Scientist: The target is DUF5606 domain-containing protein, with this sequence: METILSIAGKPGLYKLVSRGKMNLIVEAIDATHRRQPAFATDKVTSLGDIAMYTTGDDVPLWQVLDNVAKKEGCKEASINYKKVSGKELRAYFKEVLPDFDEDRVHDSDIKKLLQWYNILVTNGYSDFKATLAPEEAESSEENKEQETEAAK

The starting design is an 80-residue minibinder: QNNYDFEYKAKVRKEKGHYVVRIEYKDKNGKEDERDFKVRYFYPAGVPVISQPMGIEPEYEDIIFDEVKKELLEYIKRNQ

Folding the sequences together gives this model.
Amino acid sequence: METILSIAGKPGLYKLVSRGKMNLIVEAIDATHRRQPAFATDKVTSLGDIAMYTTGDDVPLWQVLDNVAKKEGCKEASINYKKVSGKELRAYFKEVLPDFDEDRVHDSDIKKLLQWYNILVTNGYSDFKATLAPEEAESSEENKEQETEAAK
Amino acid sequence: QNNYDFEYKAKVRKEKGHYVVRIEYKDKNGKEDERDFKVRYFYPAGVPVISQPMGIEPEYEDIIFDEVKKELLEYIKRNQ
Repeated sequence: METILSIAGKPGLYKLVSRGKMNLIVEAIDATHRRQPAFATDKVTSLGDIAMYTTGDDVPLWQVLDNVAKKEGCKEASINYKKVSGKELRAYFKEVLPDFDEDRVHDSDIKKLLQWYNILVTNGYSDFKATLAPEEAESSEENKEQETEAAK
Repeated sequence: QNNYDFEYKAKVRKEKGHYVVRIEYKDKNGKEDERDFKVRYFYPAGVPVISQPMGIEPEYEDIIFDEVKKELLEYIKRNQ
């Protein structure tokens, strides 16, 4: 399992390399392998923790990426998501995740997902469950603690 | 003030290895929505990594992200 990150305002994807006292050190998932810090003030998201809305239970992102990989044979997505109409984009995604919540999922979410997929497959990632799925067995060691409720 | 009246209700719970912040809010059209954000802290720096289900209204993404971070920092500060 690797920690794959998206950072607002920074293009592409990063993998976590190390944890410093003041920051994380992340490495670009591209040909440069450039390292840079990520700070507590950055807007950092872990792909392993993202889910997609459906008409039923939410589906973890790694499973949606796996579905794209199965459809595309682990090659870059066949759709030019940057140029197709929203209707065509959604028709494509319907084949990937037939029960996605069409009212809550935006075109930009689908484009972002496909962009991430292309980055990962072109940089050698093909087993998204092994790469992204949390190692925690949350159903076997769930401890829930309710601390505070705030209304504003 | 962020449009003066961004109202939300937040609940924070601690789970093994992460936190969940539930935000309930009403958009400018009065439509209610609810999102759970999974948050992990990467120590020792304490970098919060905040992850949400995809599909949040683009105009609210930054505001909600900021409120999630704020609520969690208050929760952690209270429980140090």

Colleague: All structures and binding outcomes here are computed predictions, not measurements.

Scientist: Binder Lys16 sits in a loop and has no steady contact with the target. With K16R, would the binder hold on more firmly?

Colleague: No, it is predicted to hold about as firmly as before. The arginine only grazes target Ser140 and Asn143, probably too lightly to matter. The parent sequence, meaning the best design so far, stays unchanged.

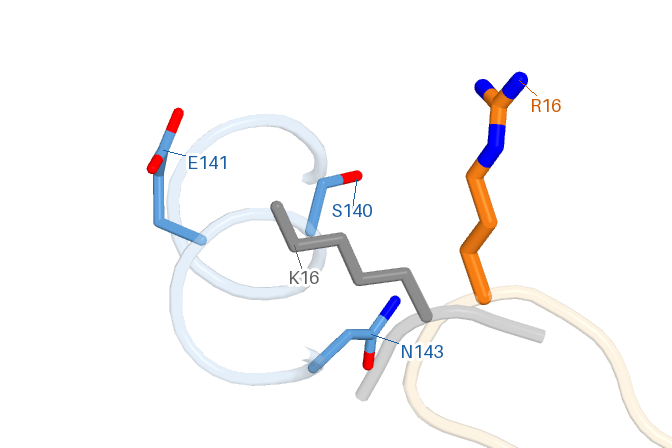
K16R, with the old side chain in gray, the new one in orange, and target Ser140, Glu141 and Asn143 in blue. The close-ups each come from a single predicted structure, whose polar contacts are dashed; the text counts only contacts that most of the models share.

Scientist: Lys14, on the binder's first strand, brushes target Glu145. Does the K14W variant outperform the parent sequence?

Colleague: No, they perform alike in the predictions. Tryptophan rests against target Glu149, but a charged side chain may offer the large ring little to bury. The mutation is dropped.

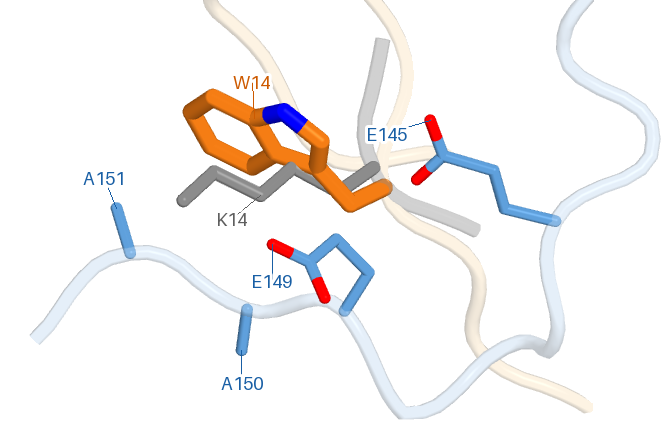
K14W with target Glu145, Glu149, Ala150 and Ala151.

Scientist: Back at binder Lys16, which lacks a steady partner, is there any binding penalty from K16A?

Colleague: None is predicted, and no bonus either. Alanine finds no partner itself. Since lysine, arginine and alanine fare alike, this side chain seems to contribute little, and lysine stays.

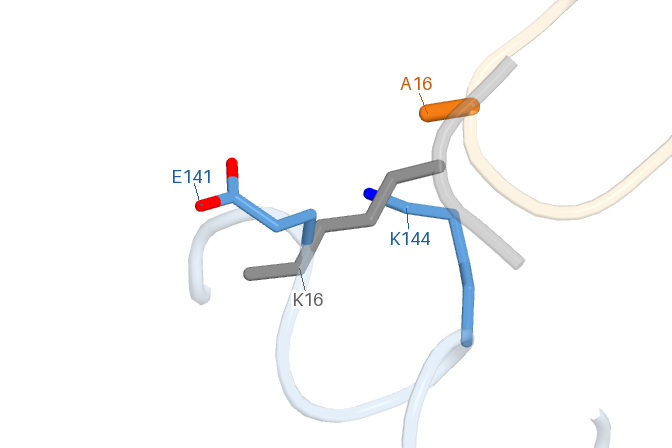
K16A with target Glu141 and Lys144.

Scientist: Binder Glu7, on the first strand, makes no lasting target contact. Is E7Q good or bad for binding?

Colleague: Neither, as modelled. Glutamine doesn't engage the target either, so removing the charge apparently matters little here. Glu7 remains.

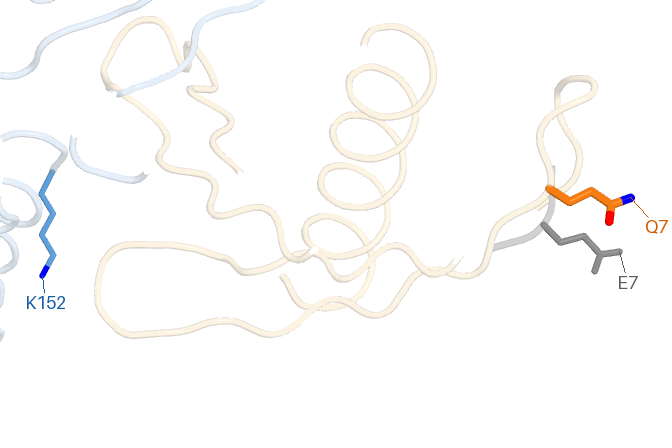
E7Q with target Lys152.

Scientist: Arg78, in the binder's helix, also has no regular partner on the target. What's the verdict on R78H?

Colleague: Indifferent, with no real change in predicted binding. Histidine stays free of the target too. Elsewhere, binder Met54 loses its packing against target Lys112, at no evident cost. The parent sequence stands.

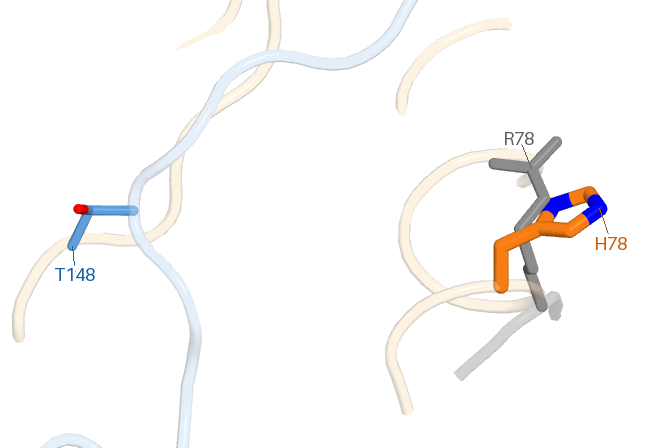
R78H with target Thr148.

Scientist: Binder Met54 reaches from a loop to target Ile50, Met52, Asp109, Lys112 and Trp116, and its backbone hydrogen-bonds to that of target Ala51. What happens to binding in the M54L variant?

Colleague: It is expected to stay put. Leucine retains only target Met52, Asp109 and Trp116, while binder Gly55 gains a backbone hydrogen bond to target His106. Another hydrophobic side chain seems to serve this largely nonpolar patch adequately, but methionine stays.

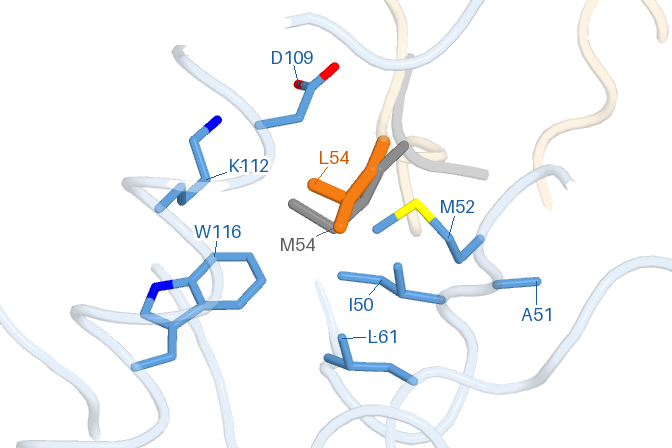
M54L with target Ile50, Ala51, Met52, Asp109, Lys112 and Trp116.

Scientist: Val47, on the binder's fourth strand, nestles against target Asn23, Leu24, Phe39 and Ala40. Would V47K give a firmer hold?

Colleague: No, the predicted hold is far weaker, and the variant is discarded. The binder can't be placed reliably on the target, so there are no new contacts to read. A plausible cause is that lysine brings a long, charged side chain into a mostly hydrophobic site, where it would have to shed water with no acidic partner to compensate.

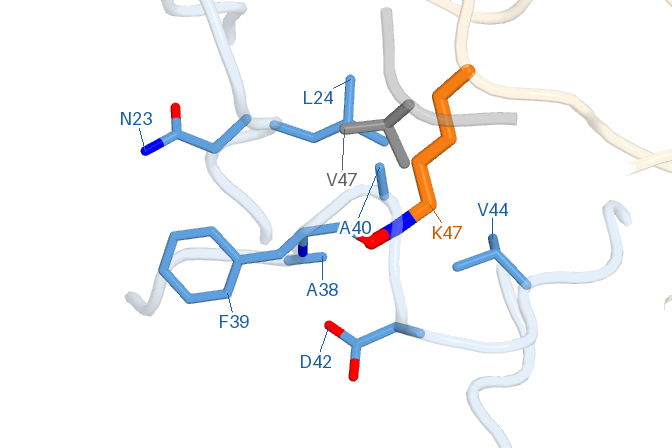
V47K with target Asn23, Leu24, Phe39 and Ala40.

Scientist: Tyr75, in the binder's helix, just skims target Thr148. Does Y75K outperform the parent sequence?

Colleague: No, their computed binding is alike. Lysine gives up that faint contact, which was probably worth little. Tyr75 is retained.

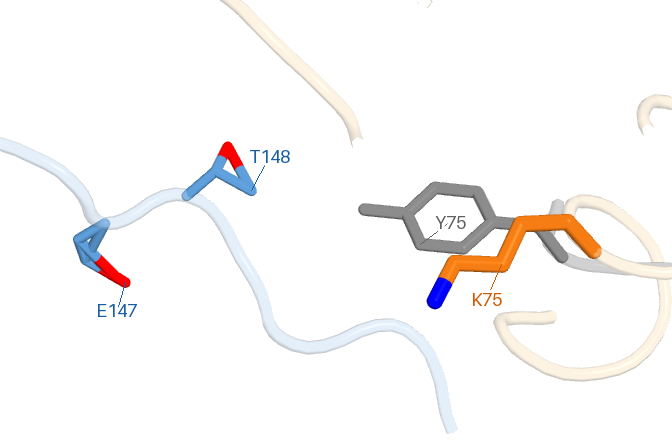
Y75K with target Glu147 and Thr148.

Scientist: Binder Ala45, in a loop, lies against target Met22 and Asn23 and shares a backbone hydrogen bond with target Gly20. Any penalty from A45G?

Colleague: No penalty and no bonus are predicted. Glycine loses that bond and only brushes target Lys21 and Met22. Binder Tyr43 replaces Pro44 against target Gly20, and binder Lys38 and Arg40 gain salt bridges to target Glu136. The gains may offset the losses. Alanine stays.

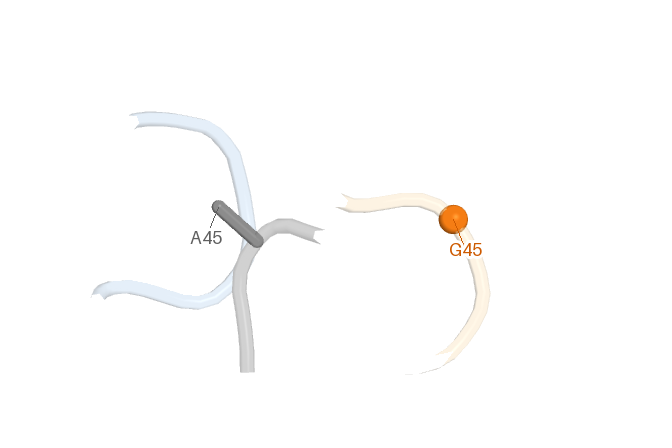
A45G, with the old binder laid onto the new pose.

Scientist: Is R78L good or bad for binding, given that binder Arg78 has no steady target contact?

Colleague: Neither, by prediction, so it isn't kept. Leucine makes no lasting contact, and binder Met54 loses its backbone bond to target Ala51 and its packing on target Lys112. Together with the histidine variant, this suggests position 78 has little say in the interface.

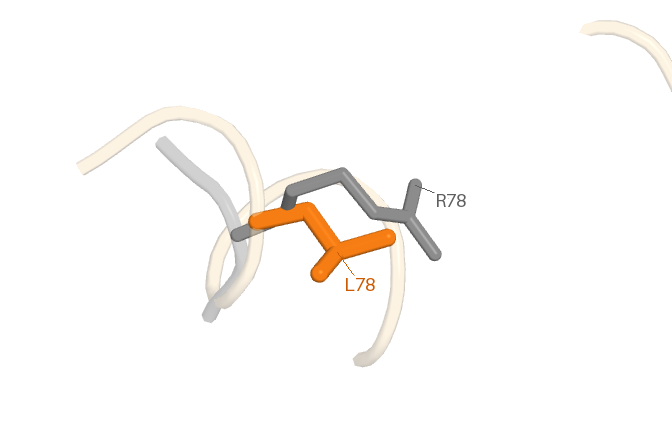
R78L, with the old binder superimposed on the new pose.

Scientist: His18, on the binder's second strand, has no consistent contact with the target. What's the verdict on H18F?

Colleague: Favorable, with stronger predicted binding, so H18F joins the parent sequence. Phenylalanine has no steady target contact either, and binder Val47 loses its contact with target Asn23, so the contacts don't explain the gain. A more hydrophobic ring might steady the binder's own fold, but that is a guess.

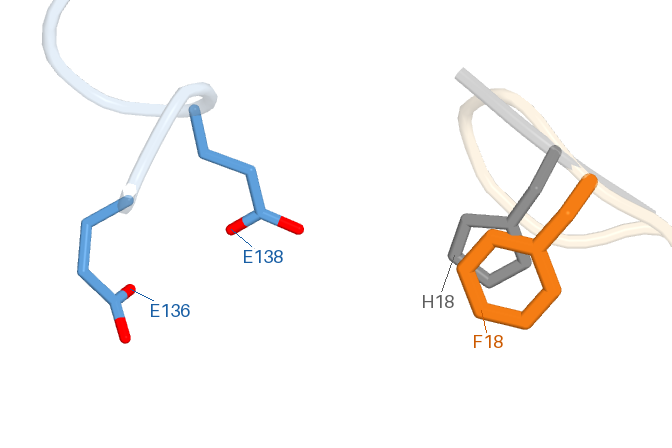
H18F with target Glu136 and Glu138.

Scientist: Lys69, in the binder's helix, hydrogen-bonds to the backbone of target Ala40. What happens to binding with K69R?

Colleague: It likely stays put, according to the prediction. Arginine loses the bond and only skims target Ala40 and Thr41, which suggests that bond is dispensable. Lysine remains.

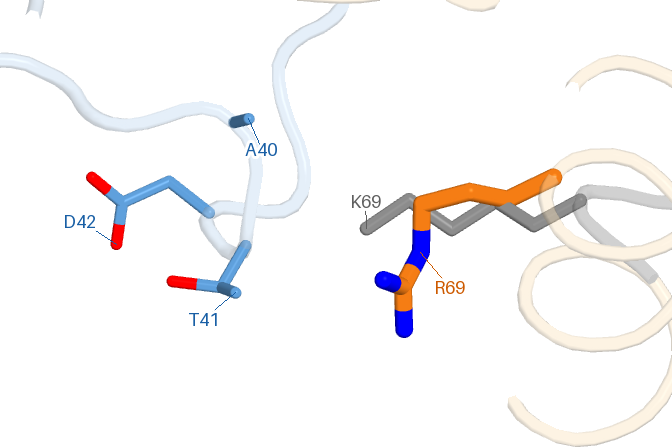
K69R with target Ala40, Thr41 and Asp42.

Scientist: Binder Met54 now touches target Ile50, Met52, Asp109, Lys112, Leu113 and Trp116, with its backbone bond to target Ala51. Would M54F make the binder hold more firmly?

Colleague: No, the modelled hold is about the same. Phenylalanine keeps the backbone bond and most neighbors, trading target Lys112 for Leu61, while binder Lys38 loses its salt bridge to target Asp49. As with leucine, the patch seems to accept hydrophobic bulk in different shapes. Met54 stays.

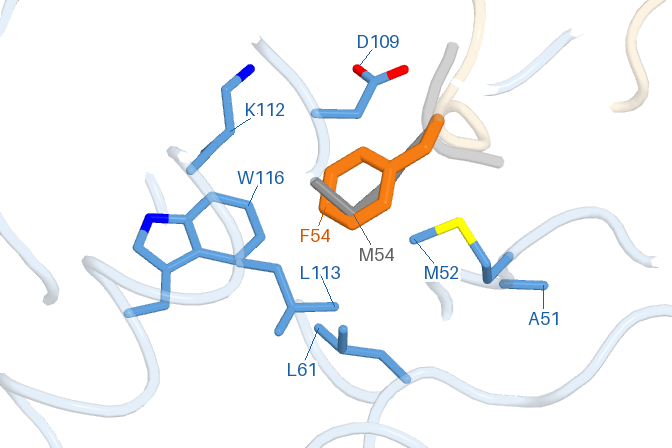
M54F with target Met52, Leu61, Asp109, Lys112, Leu113 and Trp116.

Scientist: Binder Pro44, in a loop, rests on target Arg19, Gly20 and Lys21. Does the P44L variant outperform the parent sequence?

Colleague: No, they are predicted to perform alike, and proline stays. The pose shifts, with leucine against target Gly20 and Lys21 and its backbone bonded to that of target Met22. Binder Ala45 trades target Met22 for Leu24 and binder Val47 regains target Asn23, but binder Phe42 loses target Thr3 and binder Met54 loses target Ile50. It looks like an even exchange.

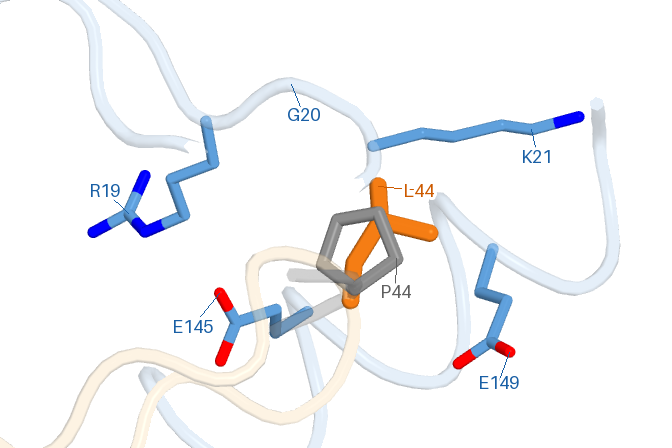
P44L with target Arg19, Gly20 and Lys21.

Scientist: Binder Pro53, also in a loop, leans on target Tyr53. Any binding penalty from P53Q?

Colleague: None is computed, and no bonus either. Glutamine only grazes target Ala51 and Tyr53. Binder Lys69 gains a hydrogen bond to the backbone of target Asp42, while binder Arg40, Phe42 and Pro44 lose some packing. The proline's contact seems inessential, though the parent sequence keeps it.

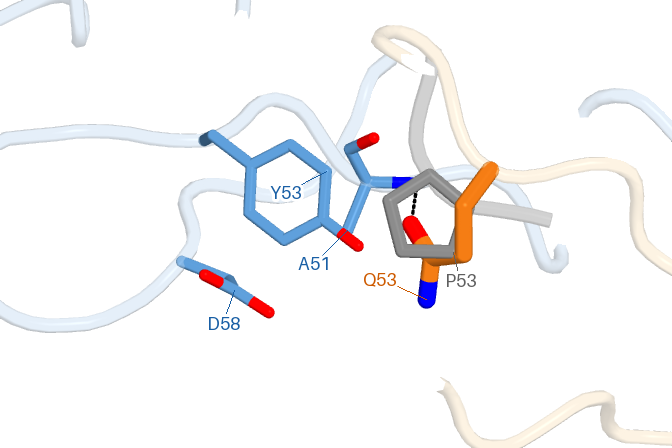
P53Q with target Ala51, Tyr53 and Asp58.

Scientist: Ser51, on the binder's fourth strand, hydrogen-bonds to the backbone of target Ser46 and sits against target Asp49. Is S51P good or bad for binding?

Colleague: Good, by prediction, and it is carried forward with H18F. Proline still touches target Asp49, and the pose shifts. Binder Ile50 and Gln52 gain backbone-to-backbone hydrogen bonds with target Ser46, and Gln52 also bonds to target Thr45, while binder Arg40, Pro44 and Val49 give up some packing. Proline often disrupts strands, but here its rigidity may position its neighbors to pair with the target's strand.

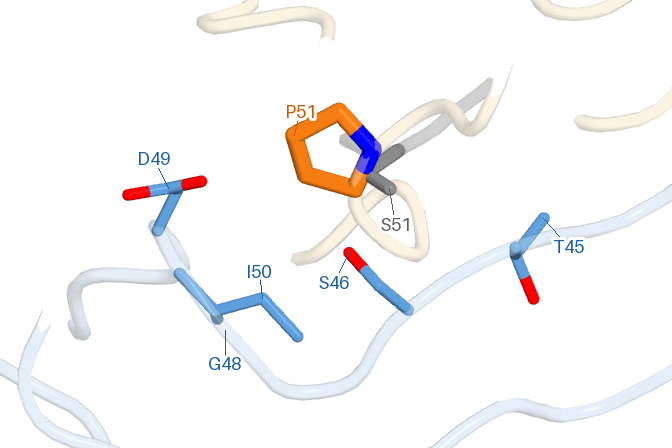
S51P with target Thr45, Ser46, Gly48, Asp49 and Ile50.

Scientist: Binder Glu57, in a loop, lightly touches target His106. What's the verdict on E57A?

Colleague: Indifferent, with no real change in computed binding. Alanine makes a backbone hydrogen bond to target His106, and the acidic side chain appears unnecessary. The mutation isn't kept.

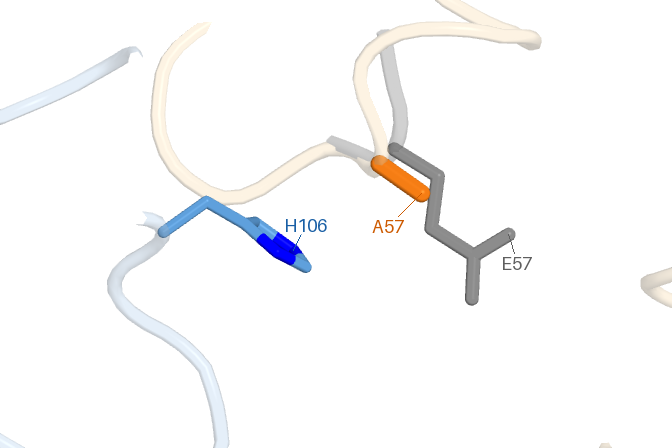
E57A with target His106.

Scientist: Binder Tyr43, in a loop, makes only glancing contact with target Arg19. What happens to binding in the Y43P variant?

Colleague: It is predicted to go down, so tyrosine stays. Proline still grazes target Arg19, and binder Val47 picks up target Asn23, but binder Pro44 loses target Gly20 and binder Ala45 loses target Met22. Tyrosine may help set the shape of this loop and the strand that follows.

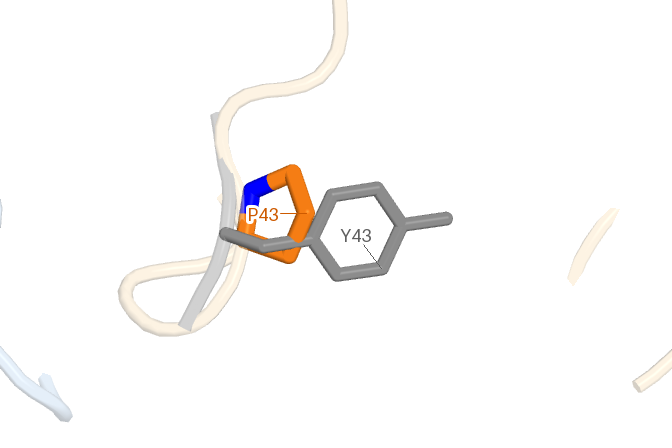
Y43P in close-up.

Scientist: And with Y43W, at that same binder tyrosine beside target Arg19, would the hold be firmer?

Colleague: No, it is predicted to be less firm, and tyrosine again stays. Tryptophan also grazes target Arg19. Binder Gln52 loses its hydrogen bonds to target Thr45 and Ser46, although it gains packing with target Ile50, as binder Val49 does with target Thr45. Both replacements disturb contacts made by other residues, which fits an indirect, structural role for tyrosine.

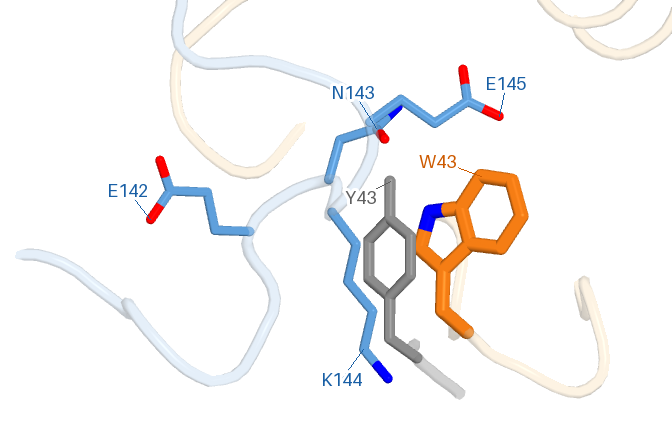
Y43W with target Glu142, Asn143, Lys144 and Glu145.

Scientist: Which design comes out best overall?

Colleague: The H18F/S51P variant, whose predicted binding is far better than the starting design's and whose interface is modelled with confidence. Its sequence is: QNNYDFEYKAKVRKEKGFYVVRIEYKDKNGKEDERDFKVRYFYPAGVPVIPQPMGIEPEYEDIIFDEVKKELLEYIKRNQ

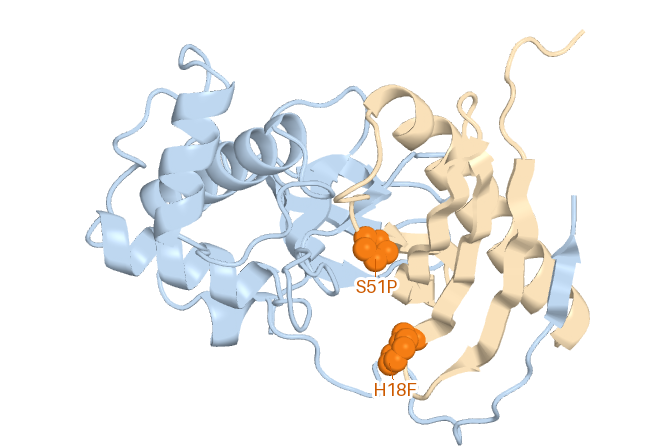
The final complex, with the target in pale blue, the binder in pale orange and the H18F/S51P side chains as orange spheres.

Scientist: So what does this target want from a binder?

Colleague: The predictions favor a binder strand paired with the target's backbone, with binder Ile50 bonded to target Val44 and Ser46, and binder Gln52 extending the pairing. Proline at binder position 51 seems to support that arrangement. They also favor hydrophobic side chains around it: compact Val47 against target Leu24, Phe39 and Ala40, and methionine, leucine or phenylalanine at binder position 54 against target Met52 and Trp116.

Binder Phe42 covers target Leu16 and Leu24, binder Val49 meets target Leu5 and Val44, and binder Asp33 and Glu61 form salt bridges with target Arg104 and Lys112, respectively, though no variant tests those positions. Phenylalanine at binder position 18 and tyrosine at 43 are favored despite little direct contact.

The predictions argue against lysine, and presumably other charged residues, at binder position 47, and against proline or tryptophan at 43. The mutations tried at peripheral binder positions 7, 14, 16, 57, 75 and 78 offer no real predicted gain.